Target, a GOLD domain-containing protein from Araneidae: MSRGCKKLTLASDAEKLTVKPFSKEEIHFEVMEENSYLEWEFEMKNKDIDFSLLFRRESSEYFEPIEIIPKQRIDANDEPQKGCFKCEKAGIYTMIFDNTYSWIYSKEVYYRAEIKGLRNDEIYSFT

Starting binder, a 64-residue minibinder: QSPMELLSKISAKNRKRLFKLLEQLAETSDPREQRRILRKAYPLFKGEDADIMLRQKQDEIANQ

Backbone model:
């Protein structure tokens, strides 16, 4: 029986994101093809951050964004966060790493994410 | 109350002073130095806002 939370794996293909106090970082994915899949994985080196996922149609000035994943606090002691979301609509999907609650410490997030096309033996992969 | 809400209640001059203090605070793990810096930040806010700011910073330091 394996015990232990393998907290963090610093993969060489992960993007490093530094989020300053009072700040947030947004990662935008333009989804052109309906029924694409957004896949992501991220981990914190230490400390915590707020994570959310939003959707907005490309004519975004006329529509308020939809919260796909409401903002939630992710701690470095939590398991690595993994998600896969079926993007039924074309538009802009935004991953948000929010550190606006912090006065003092920058946060280091290691992540990877990609858009994959139709799921029939993984014909396509998009970013 | 969020840090951004608290920051909006103080002058631009005091925000600039606060940011310099926060940079110093981020660079030290010495509790005596941390207390000294927080004491300098405290008067940049008024009333209950100063107490809320102080608790939030102390909580952030303690969660390290």
């Amino acid at each position: 029986m394996s015990r232990g939370c393998k907290k963090l794996t610093l993969a060489s293909d992960a993007e490093k994101l530094t989020v300053k106090p009072f700040s947030k970082e947004e990662i935008h994915f333009e989804v052109m093809e309906e029924n694409s899949y957004l896949e992501w994985e991220f981990e914190m080196k230490n400390k915590d951050i707020d994570f959310s996922l939003l959707f907005r149609r490309e004519s975004s000035e006329y529509f308020e964004p939809i919260e796909i994943i409401p903002k939630q606090r992710i701690d470095a002691n939590d398991e690595p966060q993994k998600g896969c979301f079926k993007c039924e609509k074309a538009g802009i999907y935004t991953m948000i790493f929010d550190n606006t609650y912090s006065w003092i410490y920058s946060k280091e997030v290691y992540y990877r994410a990609e858009i994959k096309g139709l799921r029939n033996d993984e014909i396509y992969s998009f970013t | 109350q969020s840090p951004m809400e608290l920051l909006s209640k103080i002058s631009a001059k005091n925000r600039k002073r606060l940011f310099k203090l926060l940079e110093q605070l981020a660079e030290t793990s010495d509790p005596r130095e941390q207390r000294r810096i927080l004491r300098k930040a405290y008067p940049l806010f008024k009333g209950e806002d100063a107490d809320i700011m102080l608790r939030q910073k102390q909580d952030e330091i303690a969660n390290q």

The site consisted mainly of the target's Phe22 and its loop from Thr100 to Tyr105. Binder helices 1, 2 and 4 surrounded the target's Trp103 with largely nonpolar side chains, while binder Gln56 and Glu60 supplied hydrogen bonds. Nothing here was made or assayed; all structures and binding effects were computed.

Mutations always refer to the binder. Each variant was built on the baseline, the best design up to that point, and compared with it.

## Variant 1

The pair p.Leu25Phe + p.Glu60Ala was strongly disfavored by the calculation. Binder Leu25 had touched target Ile104, and binder Glu60 had hydrogen-bonded to target Ser102 and the backbone of Trp103, Ile104 and Tyr105. Alanine cannot make those side-chain bonds, which may explain why no reliable pose emerged, although the bulkier phenylalanine could have contributed.

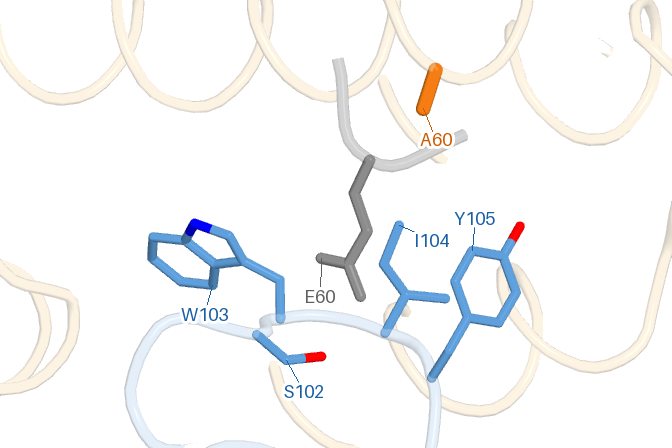
Mutation p.Glu60Ala, overlaid on the baseline pose near target Ser102 to Tyr105, with the old side chain gray, the new one orange and target residues blue. Here and below, any dashes link polar atoms that lie close in one sampled model; only those that persist from model to model count as bonds in the text.

## Variant 2

With p.Met4Tyr + p.Gln56Tyr, the design was expected to be a much weaker binder. Binder Met4 had rested against target Phe22, and binder Gln56 had hydrogen-bonded to target Trp103. The variant's placement was uncertain, perhaps because rigid rings fitted poorly where flexible chains had been.

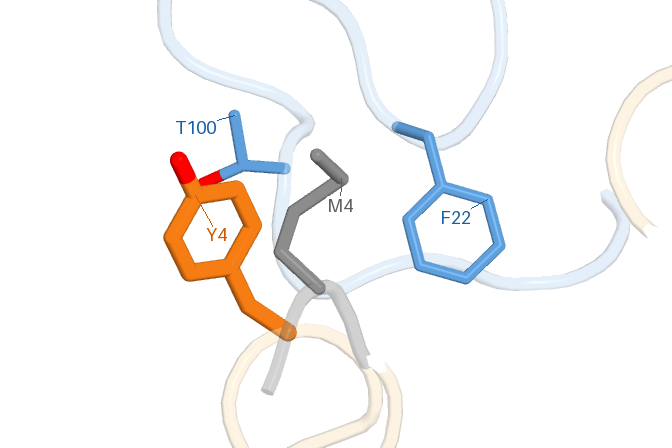
Mutation p.Met4Tyr, with target Phe22 and Thr100.

## Variant 3

The combination p.Met53Phe + p.Gln56Leu was inferior by the score. Binder Phe53 met target Trp103 as methionine had, but Leu56 only grazed it and could not replace glutamine's hydrogen bond. Binder Glu60 also lost its bond to target Ser102. Reduced polar contact was a plausible cause, though neither mutation was tried alone.

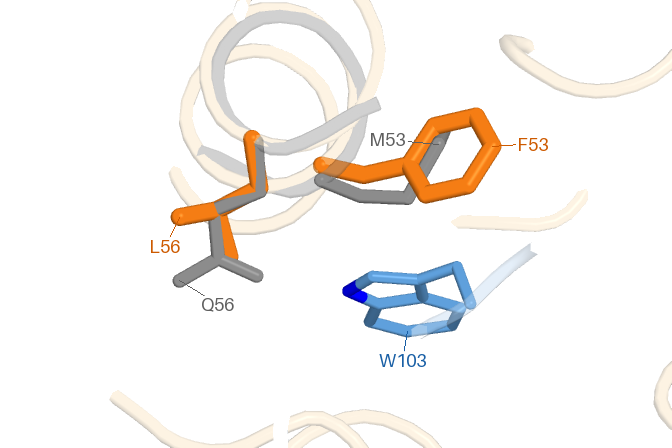
Mutations p.Met53Phe + p.Gln56Leu, with target Trp103.

## Variant 4

The calculation heavily disfavored p.Pro3Lys + p.Met4Phe + p.Glu60Lys and gave no dependable complex. Binder Pro3 had nestled against target Phe22, Tyr101 and Trp103, with Met4 also on Phe22. Lysine probably suited this aromatic patch poorly, and at position 60 it could not accept hydrogen bonds from the target backbone as glutamate could.

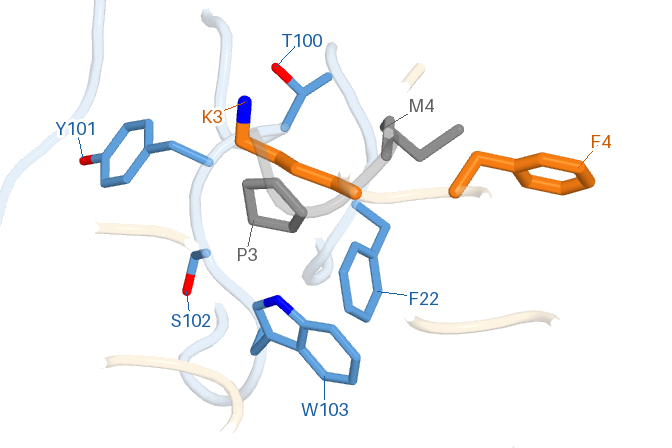
Mutations p.Pro3Lys + p.Met4Phe, with target Phe22 and Thr100 to Trp103.

## Variant 5

Combining p.Leu7Arg + p.Phe19Tyr + p.Gln56Glu gave a far weaker predicted binder, with no trustworthy pose. Binder Leu7 had bridged target Phe22 and Trp103, Phe19 had touched the former, and Gln56 had bonded to the latter. Burying charge between aromatic rings is costly, making arginine a reasonable suspect among the three.

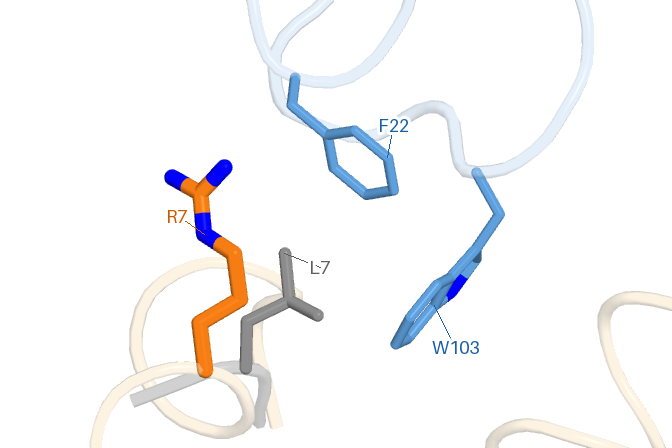
Mutation p.Leu7Arg, overlaid on the baseline pose near target Phe22 and Trp103.

## Variant 6

The exchange p.Phe19Leu + p.Leu22Phe was disfavored by the calculation. Both binder positions still touched target Phe22, and position 22 still reached Trp103. Elsewhere, binder Met4 left target Phe22 for Thr100, and binder Pro3 gained target Ser102, while binder Leu25 and Lys57 lost target Ile104 and Trp103, respectively. Moving the ring apparently disturbed the surrounding fit, despite preserving the nonpolar chemistry.

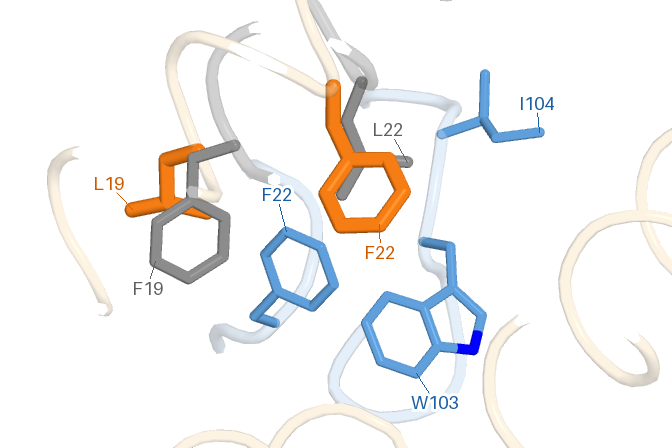
Mutations p.Phe19Leu + p.Leu22Phe, with target Phe22, Trp103 and Ile104.

## Variant 7

By the score, p.Leu22Phe + p.Ala26Lys was far inferior. Binder Leu22 had contacted target Phe22 and Trp103, while binder Ala26 had only brushed target Ile104 and Tyr105. No convincing pose remained. Since phenylalanine at binder position 22 had allowed one in variant 6, the long lysine may have added crowding, though position 19 also differed.

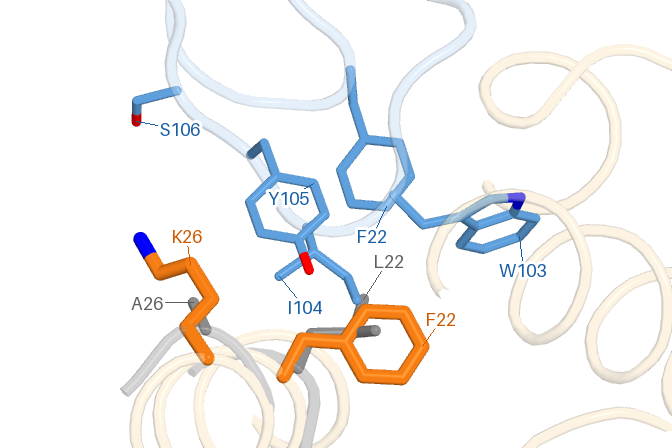
Mutations p.Leu22Phe + p.Ala26Lys, with target Phe22 and Trp103 to Ser106.

## Variant 8

The triple p.Leu18Met + p.Leu22Phe + p.Leu25Arg was expected to bind much more weakly. These binder leucines had together covered target Phe22, Trp103 and Ile104. Arginine brought charge to the position facing nonpolar Ile104, a possible liability, but the pose was too uncertain to separate the effects.

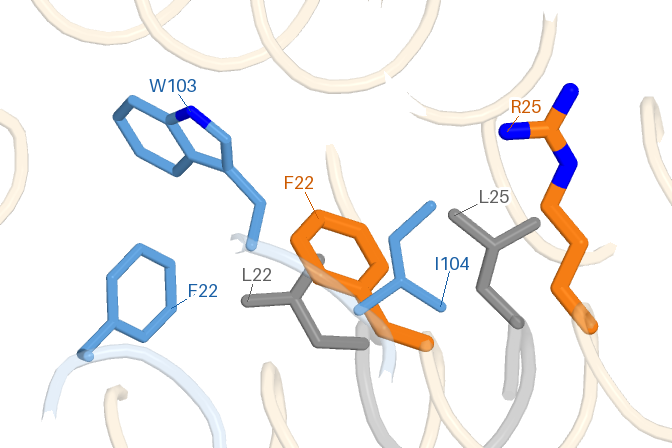
Mutations p.Leu22Phe + p.Leu25Arg, with target Phe22, Trp103 and Ile104.

## Variant 9

For p.Phe19Ile + p.Leu25Phe + p.Gln64Gly, the calculation was strongly unfavorable. The original binder residues had touched target Phe22, Ile104 and Tyr105, respectively. Reshaping helix 2 while removing the terminal side chain may have loosened the fit at several points, and the binder could not be placed reliably.

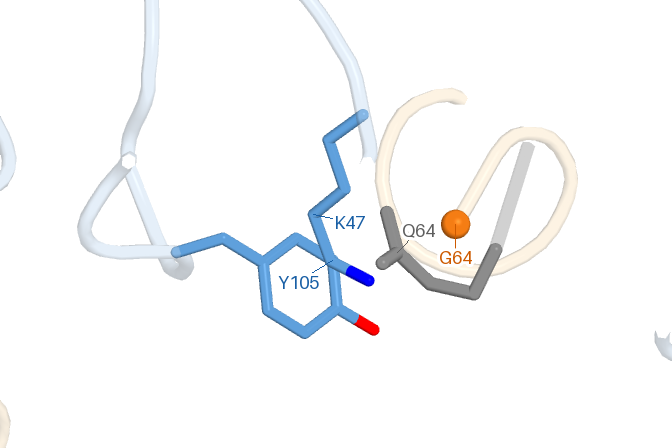
Mutation p.Gln64Gly, with target Lys47 and Tyr105.

## Variant 10

A much weaker binder was predicted for p.Pro3Arg + p.Met4Thr + p.Glu60Phe, again without a credible pose. Binder Pro3 and Met4, formerly against the target's aromatic patch, became more polar, while Glu60 lost its hydrogen-bonding carboxylate. Both regions plausibly ended up with mismatched chemistry.

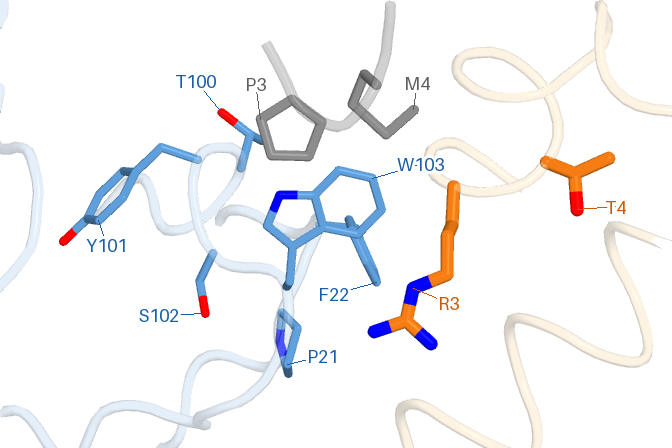
Mutations p.Pro3Arg + p.Met4Thr, overlaid on the baseline pose near target Phe22 and Thr100 to Trp103.

## Variant 11

The set p.Pro3Lys + p.Arg17Lys + p.Gln56Phe scored far below the baseline, and its docking was doubtful. Binder Arg17 had made no consistent target contact. Suspicion therefore fell on replacing compact Pro3 beside the target's rings, or on removing Gln56's hydrogen bond to target Trp103.

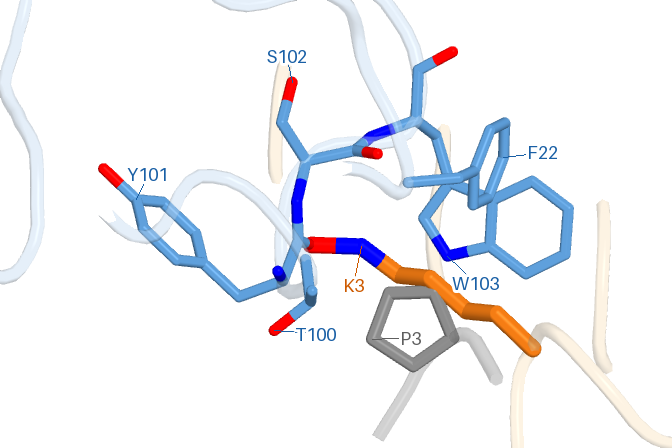
Mutation p.Pro3Lys, with target Phe22 and Thr100 to Trp103.

## Variant 12

Pairing p.Phe19Leu + p.Ala26Arg was sharply disfavored by the calculation, leaving no secure pose. Leucine at binder position 19 had maintained contact with target Phe22 in variant 6. That pointed tentatively to arginine, since binder Ala26, beside target Ile104 and Tyr105, may have had little room for a long, charged replacement.

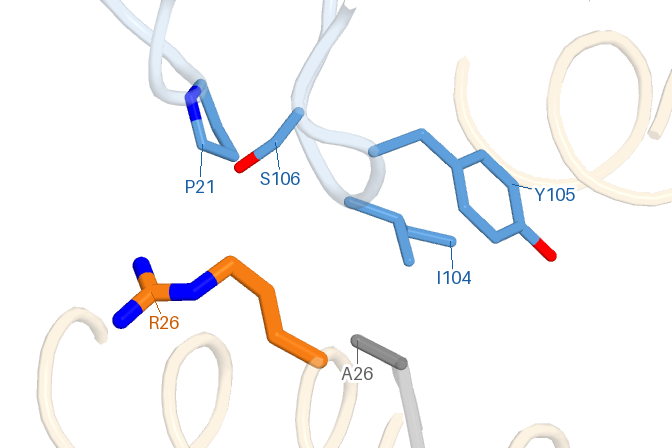
Mutation p.Ala26Arg, with target Pro21, Ile104, Tyr105 and Ser106.

## Variant 13

The variant p.Leu7Ile + p.Glu60Asn + p.Gln64Met proved greatly inferior by the score, with an unresolved binding mode. Binder Leu7 had met target Phe22 and Trp103, and binder Gln64 had met target Tyr105. Asparagine can hydrogen-bond but is shorter than glutamate and uncharged, so it may have held the target backbone poorly. The other mutations could also have mattered.

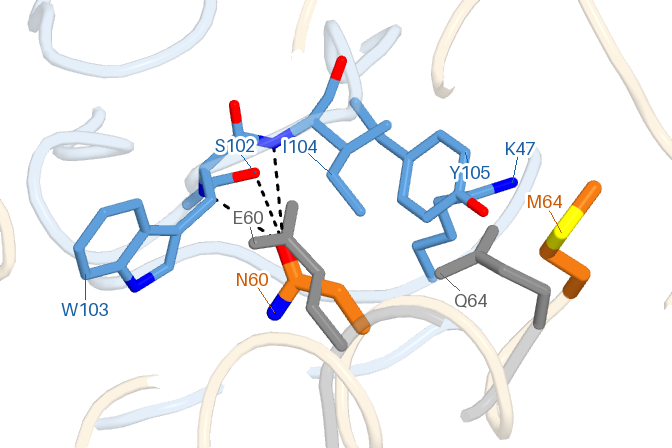
Mutations p.Glu60Asn + p.Gln64Met, with target Lys47 and Ser102 to Tyr105.

## Variant 14

Predicted binding was much weaker with p.Leu25Met + p.Gln56Asp, and no pose could be trusted. Methionine preserved the nonpolar character facing target Ile104. Aspartate shortened and charged the binder side chain that had bonded to target Trp103, making it the likelier, though unproven, cause.

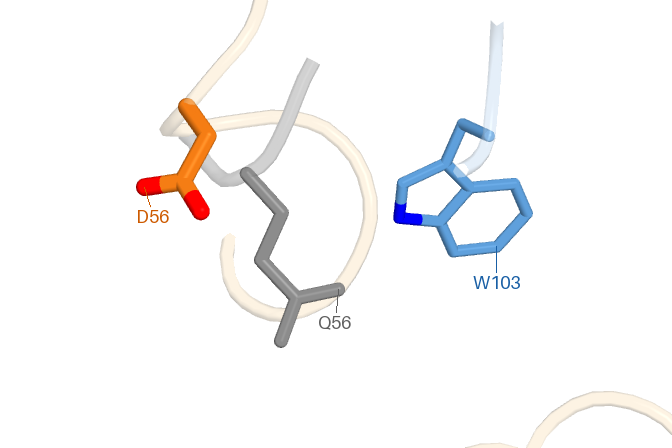
Mutation p.Gln56Asp, overlaid on the baseline pose near target Trp103.

## Variant 15

The set p.Leu18Met + p.Tyr42Lys + p.Arg55Gln was favored by the calculation and became the baseline. Binder Met18 touched target Trp103 more lightly than leucine had, and positions 42 and 55 had no persistent target contact before or after. The contacts did not explain the gain. The result did suggest that methionine alone had not caused variant 8's decline.

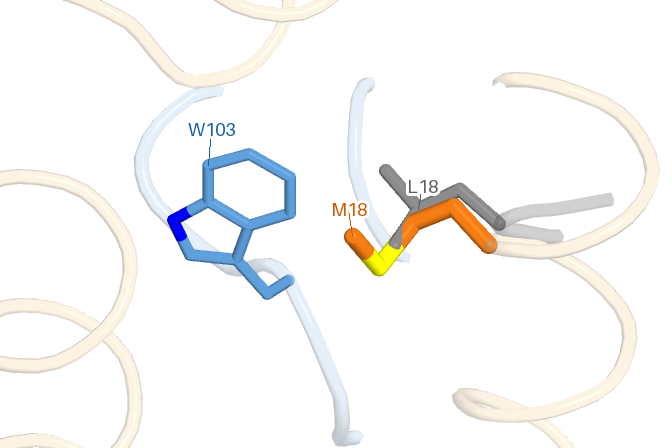
Mutation p.Leu18Met, with target Trp103.

## Variant 16

Adding p.Glu5Ala + p.Lys57Leu gave a design expected to be a stronger binder, and both mutations were kept. Binder position 5 stayed off the interface. Binder Leu57 contacted target Trp103 and Ile104, as lysine had in the new baseline, and binder Met18 now sat more fully against Trp103. Removing a charge beside these nonpolar residues may have helped, although alanine's helix-forming tendency could also have contributed.

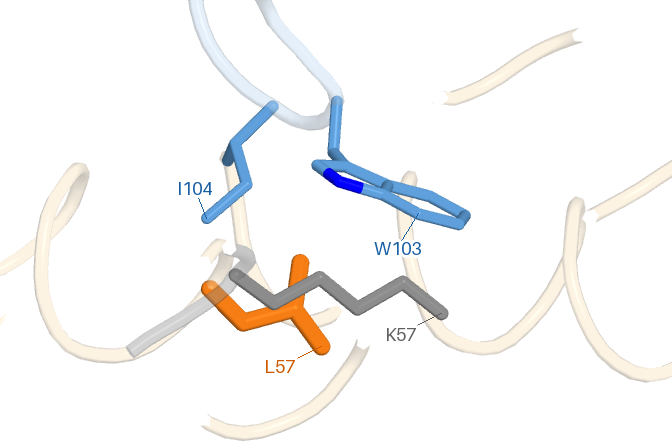
Mutation p.Lys57Leu, with target Trp103 and Ile104.

## The resulting design

Variant 16 was the best overall, carrying p.Glu5Ala + p.Leu18Met + p.Tyr42Lys + p.Arg55Gln + p.Lys57Leu. It was far superior to the start by the score, and its interface was predicted with confidence.

Final binder: QSPMALLSKISAKNRKRMFKLLEQLAETSDPREQRRILRKAKPLFKGEDADIMLQQLQDEIANQ

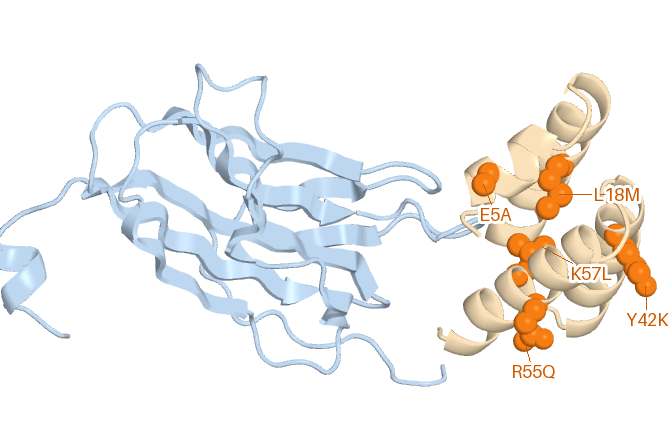
The final complex, with the target pale blue, the binder pale orange and side chains differing from the start as orange spheres.

In this model, binder Asn63 hydrogen-bonded to Asp48, in a target strand. Binder Glu60 kept its backbone bonds but lacked the one to target Ser102, suggesting that this bond was dispensable.

## What the target wanted

The predictions favored a nonpolar enclosure around the target's Trp103 and Phe22. Binder Pro3, Leu7 and Leu22 touched both, Met4 and Phe19 covered Phe22, and Leu6, Met18, Phe45, Met53 and Leu57 lined Trp103. Binder Leu25, Leu57 and Ile61 met target Ile104, and Gln64 met target Tyr105.

They also favored keeping two polar binder residues: Gln56, bonded to target Trp103, and Glu60, bonded to the backbone from Trp103 to Tyr105. Every variant replacing either was disfavored.

The calculations argued against long, positive side chains at binder positions 3, 7, 25 and 26, and against new aromatic rings at 4, 22 and 25. Because mutations always came in groups, these preferences remained inferences about individual positions.